Interviewer: The target is an ASCH domain-containing protein from the FCB group, possibly just one domain of it. Its sequence is: MGKKLTLPLKGKWFDMIKSGIKKEEYREINPYWVIRLFPKSERFYIKECCLDGLSKLSTADARLVLQVNIEGFINNSIVDTFDEIVFTKGYPRKNDQSRRLIFQNPRIRIGYGREEWGAEKNRKQFIITWDNED

The starting minibinder is: GYREEFREAIRAFNRAYRRALRRVSARLLEKVRAVGEFFQEVADEVEAYFASPAFQGLSPGEREAEEKRVVGMFEVFAERQIKALRFLVRMSQ

Computed backbone of the complex, before any changes:
């Protein structure tokens, strides 16, 4: 079994992914998500190589440097990725498969998303994509 | 000054880059080169900013403050890229 990323979604976004309309998911570029969007085994390395030292900078400058650092790691395939992504509709009980969508090979890039799919206007974010069954 | 700190950060990265090129396995060489290309792109952007009309139009005090800010950010960036290079070397061993 591979490494799995589970992300709860609001019903609107969940339903749009389920229908095949929405093909990307978005997260803010910040220390919280930088740690969580990569497997647990990468956390020490990400903290040492992307997060450490940022407290020397203002909040705005720290975010820019963090974005540049993690983008370099992603683009160079330095960090491992998850094998599977699971979207949930809210926070369902463990056995409720009707509120789960499972996809293979999630990929992460940094860029501008689509506002109609929930992306922030004029701000780079983590963009998560995955293999479709087709 | 802050410009010398900027140049020193570049030299420190270049030393780590040359070391990484000598020590990594063939399978990781492309990744080391990609880190080097990315580092150069960021360094070039900083140089271009310092040559820009927007920067040159600042007062002397404003230029000094802006140099401190931008070079400080670049130094943190460079330190992280050096650690990334060292990580790639460790993966080869």
């Amino acid at each position: 079994m591979g490494k799995k990323l589970t992300l709860p979604l609001k019903g609107k976004w969940f339903d749009m992914i389920k229908s095949g309309i929405k093909k990307e998911e978005y997260r803010e570029i910040n220390p919280y998500w930088v740690i969580r969007l990569f497997p647990k085994s990468e956390r020490f390395y990400i903290k040492e190589c992307c997060l450490d030292g940022l407290s020397k900078l203002s909040t705005a400058d720290a975010r820019l440097v963090l974005q540049v650092n993690i983008e370099g790691f992603i683009n160079n395939s330095i960090v491992d990725t998850f094998d599977e992504i699971v979207f949930t509709k809210g926070y369902p009980r463990k056995n409720d498969q009707s509120r789960r969508l499972i996809f293979q090979n999630p990929r992460i890039r940094i860029g501008y998303g689509r506002e109609e799919w929930g992306a922030e206007k004029n701000r780079k974010q983590f963009i998560i994509t995955w293999d479709n069954e087709d | 000054g802050y410009r010398e700190e900027f140049r020193e950060a570049i030299r420190a990265f270049n030393r780590a880059y040359r070391r990484a090129l000598r020590r990594v396995s063939a399978r990781l060489l492309e990744k080391v080169r990609a880190v080097g290309e990315f580092f150069q792109e960021v360094a070039d952007e900083v140089e271009a900013y310092f040559a820009s009309p927007a920067f040159q139009g600042l007062s002397p005090g404003e230029r000094e403050a802006e140099e401190k800010r931008v070079v400080g950010m670049f130094e943190v960036f460079a330190e992280r890229q050096i650690k990334a290079l060292r990580f790639l070397v460790r993966m080869s061993q």

Designer: All the structures and binding effects here are computed, not measured.

Interviewer: The first variant is Ala84Arg, in the binder's fourth helix. The starting design has no reliable pose, so alanine has no known partners. Tell me plainly, does the mutation help or harm?

Designer: It harms predicted binding. Arginine is much longer and charged, but the variant has no reliable pose either, so contacts can't explain the loss.

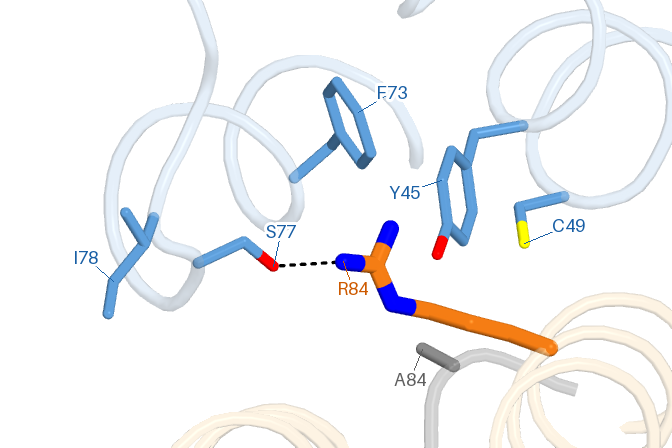
Ala84Arg with target Tyr45, Cys49, Phe73, Ser77 and Ile78; in the close-ups, the old side chain is gray, the new one orange and the target's residues blue. In every panel, a dashed line is a polar contact in that particular model; the description keeps to bonds found in a majority of the models.

Interviewer: Arg69Asn is on the same binder helix, again with no established contacts. Is it a stronger binder?

Designer: No, it's predicted to bind about as well, so the start remains the incumbent. Shortening the side chain and removing its charge leaves the placement uncertain.

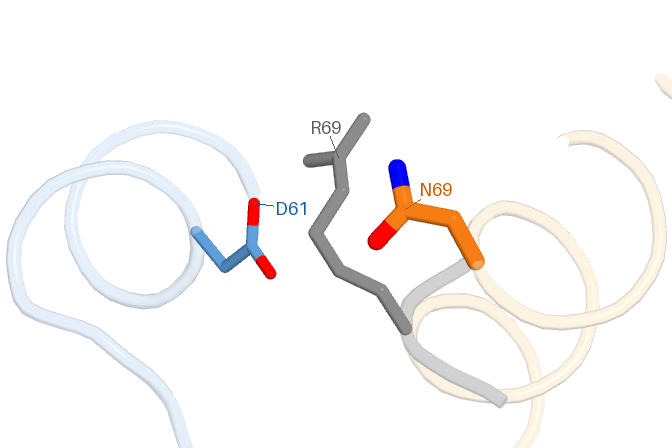
Arg69Asn with target Asp61.

Interviewer: Val76Arg replaces a small hydrophobic residue in that helix, its partners unknown. Should the binder keep, gain or lose binding?

Designer: It's likely to lose binding. No clear pose emerges, so it's only a guess that a long, charged side chain suits this spot poorly.

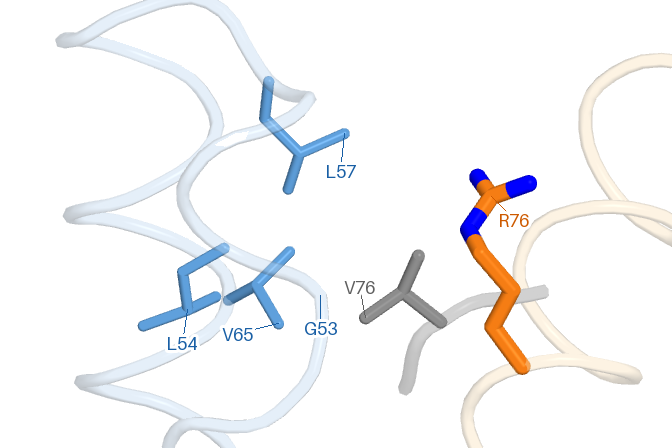
Val76Arg with target Gly53, Leu54, Leu57 and Val65.

Interviewer: In the binder's second helix, Lys31 has no contacts we can trust. What's the verdict on Lys31Asp?

Designer: Neutral, with predicted binding about unchanged. Even reversing the charge makes little difference while the binder has no settled position.

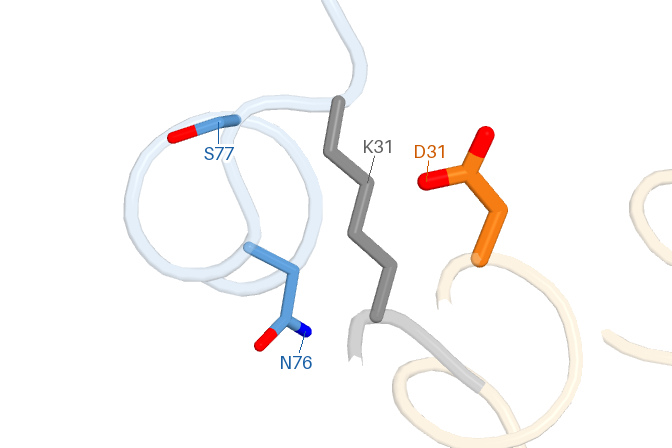
Lys31Asp with target Asn76 and Ser77.

Interviewer: Back to the binder's Val76, still without defined partners. Does Val76Ala help or harm?

Designer: It harms, in the prediction, and the pose stays unresolved. Since both arginine and alanine do worse, I'd infer that the position favors some hydrophobic bulk.

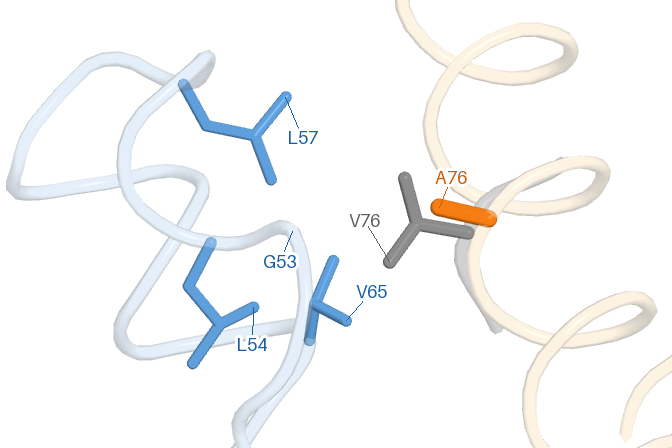
Val76Ala with target Gly53, Leu54, Leu57 and Val65.

Interviewer: Met73 lies a turn earlier in the binder, also with no assignable contacts. Is Met73His stronger?

Designer: No, it's modelled as weaker. A polar ring may be a poor substitute for a flexible, greasy chain, though there's no dependable pose to check that against.

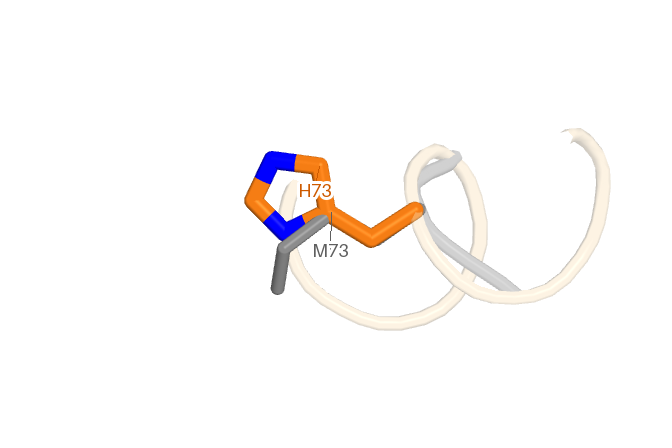
Met73His, with the old binder laid onto the new pose and no target residue near enough to draw.

Interviewer: Arg69Ile makes the binder's position 69 hydrophobic, with arginine's partners still unknown. Is binding kept, gained or lost?

Designer: Some is expected to be lost, and the placement remains unclear. Asparagine was tolerated, so this position may prefer a polar side chain.

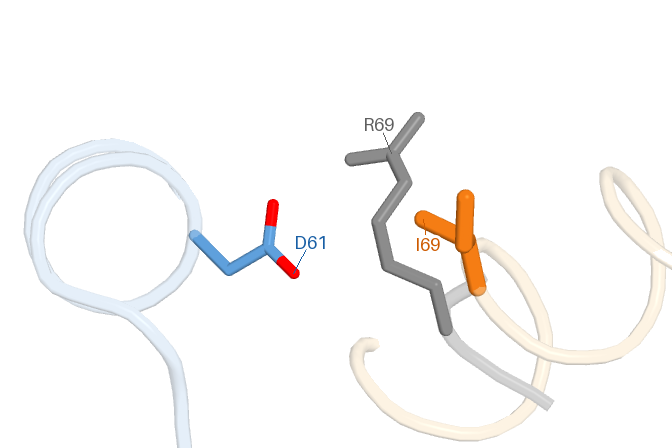
Arg69Ile with target Asp61.

Interviewer: What's the verdict on Phe38Glu, in the binder's second helix? We can't yet say what the ring touches.

Designer: Unfavorable, with weaker predicted binding and no trustworthy pose. Trading an aromatic ring for a charge could cost packing, either within the binder or against the target.

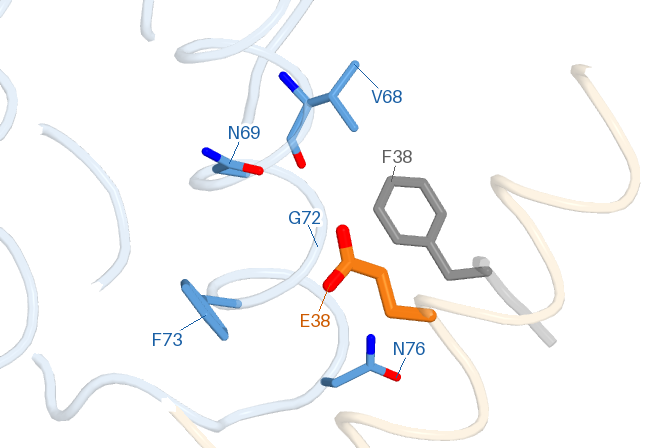
Phe38Glu with target Val68, Asn69, Gly72, Phe73 and Asn76.

Interviewer: Ala34Val enlarges a residue one turn earlier, likewise without known contacts. Help or harm?

Designer: Neither, really, as computed. The extra bulk doesn't settle the pose, and the starting design is still the incumbent.

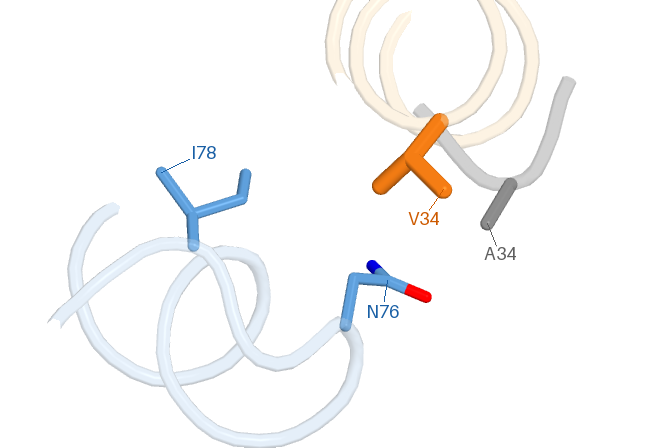
Ala34Val with target Asn76 and Ile78.

Interviewer: Leu28 is also in the binder's second helix, with no established partner. Is Leu28Phe a stronger binder?

Designer: Yes, it's predicted to be stronger, and it becomes the incumbent. The binder now takes a well-defined pose, yet Phe28 has no consistent contact with the target, so direct packing doesn't explain the gain. Perhaps the larger ring steadies the binder's own helices.

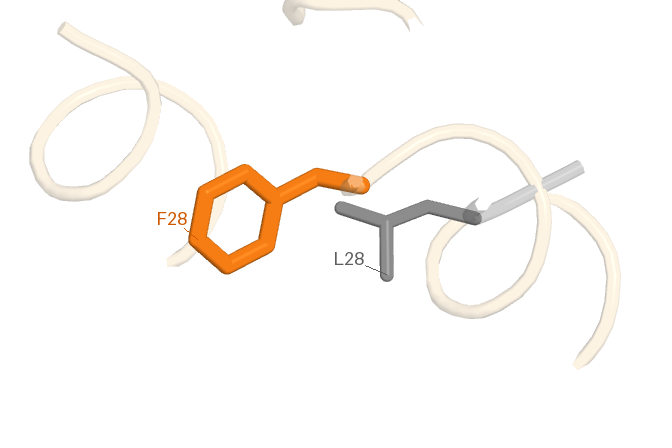
Leu28Phe, with no target residue close enough to show.

Interviewer: In this incumbent, the binder's Glu79, in the fourth helix, forms a salt bridge with target Lys56. Does Glu79Ile keep, gain or lose binding?

Designer: It's likely to lose binding, and the pose becomes uncertain again. Isoleucine can't pair with lysine's positive charge, and that pairing may have helped hold the binder in place.

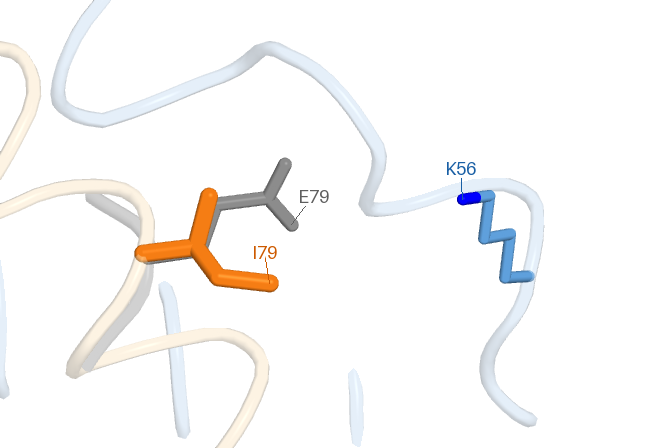
Glu79Ile with target Lys56.

Interviewer: The binder's Arg69 now rests against Asp61, on a target helix, and makes a salt bridge with it. What's the verdict on Arg69Thr?

Designer: Unfavorable: modelled binding weakens, and there's no longer a clear pose. Threonine is polar but short and uncharged, so it probably can't replace arginine's hold on the aspartate.

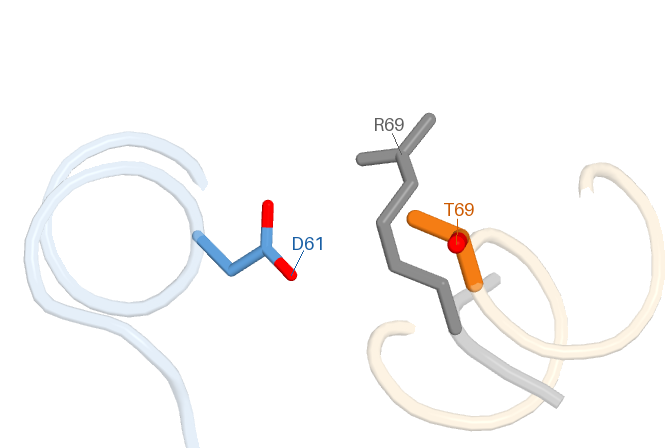
Arg69Thr with target Asp61.

Interviewer: Arg69His puts a larger polar group in place of that same bridge to target Asp61. Does it help or harm?

Designer: It harms predicted binding, and again the placement is unreliable. Histidine is shorter than arginine and mostly uncharged at neutral pH, which likely makes it a poorer partner.

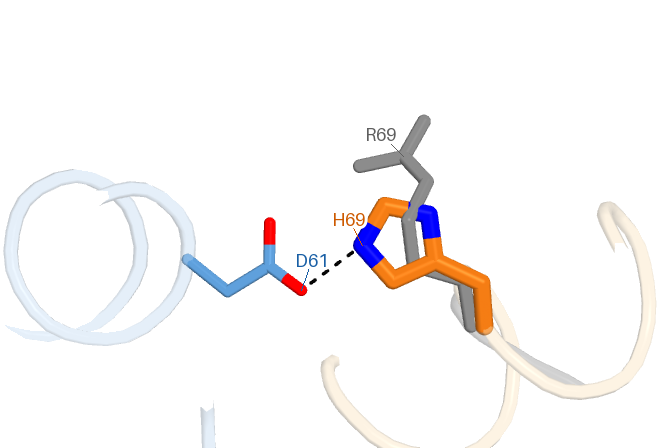
Arg69His with target Asp61.

Interviewer: Arg69Asn comes up again, this time on the Leu28Phe incumbent, where arginine pairs with target Asp61. Is it stronger?

Designer: No, it's computed to be weaker, with no firm pose. The same mutation was neutral in the starting design, which had no established salt bridge to lose. I'd infer that arginine's charge and reach matter more once the binder is seated.

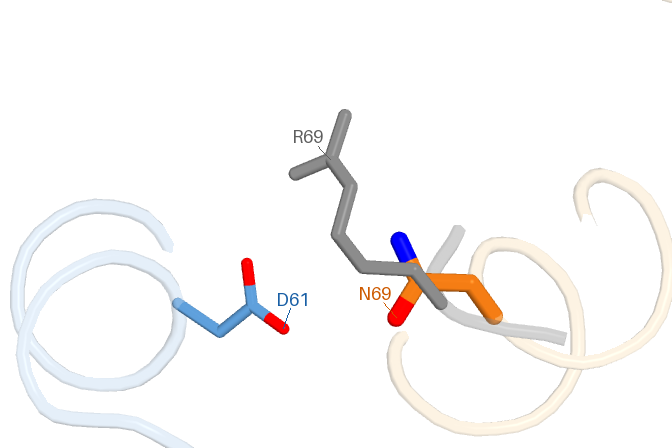
Arg69Asn, in the Leu28Phe binder, with target Asp61.

Interviewer: The binder's Met73 lies against target Leu57, Asp61, Leu64 and Val65. With Met73Ala, is binding kept, gained or lost?

Designer: A loss is expected, and the pose turns doubtful. Alanine probably leaves this largely hydrophobic patch uncovered. Together with the earlier histidine result, that suggests a need for both length and nonpolar character.

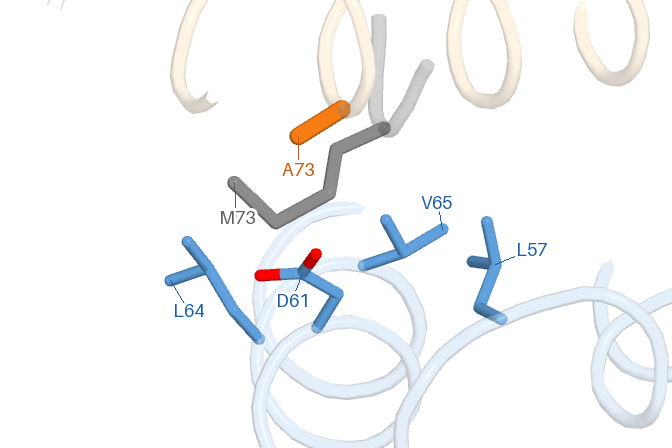
Met73Ala with target Leu57, Asp61, Leu64 and Val65.

Interviewer: Toward the end of the binder's fourth helix, Phe87 sits against target Tyr45. What's the verdict on Phe87Arg?

Designer: Very favorable: predicted binding improves greatly, and this is the new incumbent, carrying Leu28Phe too. Arg87 still lies against Tyr45 and also meets the target's Phe73. It forms a salt bridge with target Glu42 and hydrogen bonds to Ser77 and the backbone of Ile78, in a target loop. Arginine likely suits this mixed site because it can lie along aromatic rings while its charged tip reaches polar partners that phenylalanine cannot bond with.

Contacts shift elsewhere too. The binder's Phe28 and Lys31 now touch target Ile78, and its Val76 touches target Gly53. The binder gives up hydrogen bonds from Lys31 to the target's Ser77 backbone and from Gln81 to target Asn69, along with the salt bridge from Lys83 to target Glu48. The gain may therefore reflect this resettling as well as arginine's own bonds.

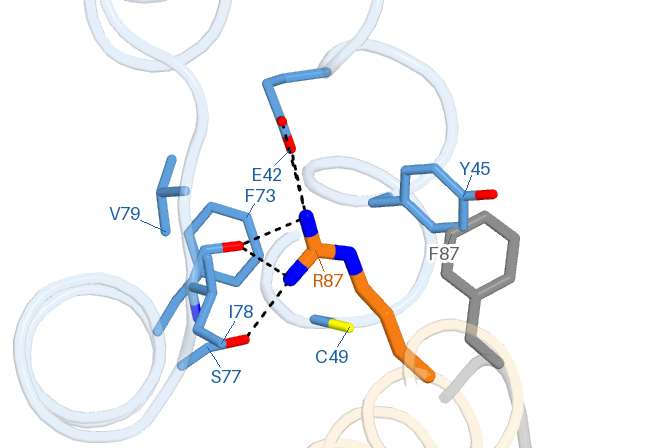
Phe87Arg with target Glu42, Tyr45, Cys49, Phe73, Ser77, Ile78 and Val79.

Interviewer: In the second helix, the binder's Phe38 covers target Val68 and Gly72. Does Phe38Val help or harm?

Designer: It harms predicted binding severely, and the well-defined pose is gone. Glycine has no side chain, leaving room on the target helix that a broad ring can fill and valine probably can't. Glutamate also did worse here, so both size and hydrophobicity seem to count.

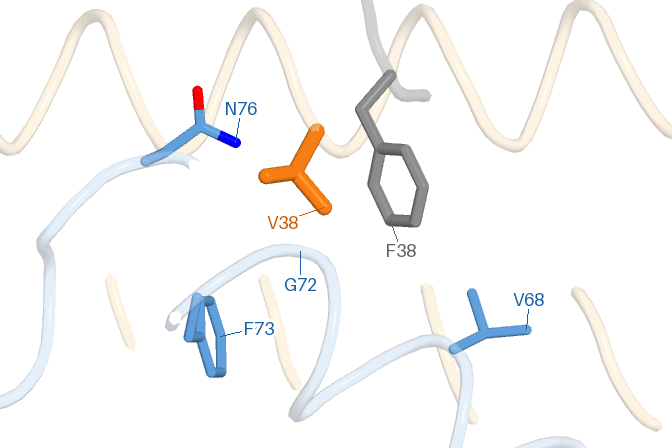
Phe38Val with target Val68, Gly72, Phe73 and Asn76.

Interviewer: Which design is best overall?

Designer: Leu28Phe+Phe87Arg, which has a confidently modelled interface and is predicted to bind far better than the start. Its sequence is: GYREEFREAIRAFNRAYRRALRRVSARFLEKVRAVGEFFQEVADEVEAYFASPAFQGLSPGEREAEEKRVVGMFEVFAERQIKALRRLVRMSQ

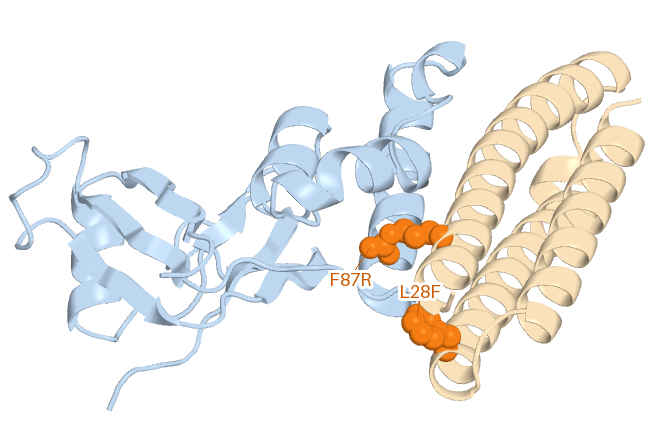
The whole final complex, with the target pale blue, the binder pale orange and the side chains of Leu28Phe+Phe87Arg as orange spheres.

Interviewer: What does this target want from a binder?

Designer: The predictions favor a hydrophobic center flanked by charged residues, presented by the binder's second and fourth helices. The center wants a large ring at binder position 38, over target Val68 and Gly72, and a long nonpolar chain at 73, against target Leu57 and Val65. The binder's Val76 shares that patch, and its Phe77 adds packing on target Val68. Phenylalanine is favored at binder position 28, though its initial benefit seems indirect.

On the flanks, they favor arginine at binder position 69 for target Asp61, and at 87 for target Glu42 and the neighboring rings and loop. The binder's Arg80 bonds to the backbone of target Glu48 and Asp52, and its Arg90 pairs with Glu48, although no variant tests either. Glutamate at binder position 79 did better than isoleucine, but its bridge to target Lys56 isn't among the final contacts.

The predictions argue against shrinking the binder's side chains at 38, 73 and 76, making them polar or charged, or replacing Arg69 with something short and neutral. Arginine isn't favored everywhere, either: in the starting design, it weakened predicted binding at 76 and 84. Its large gain comes at 87, where it finds an acid, hydrogen-bond partners and aromatic rings together.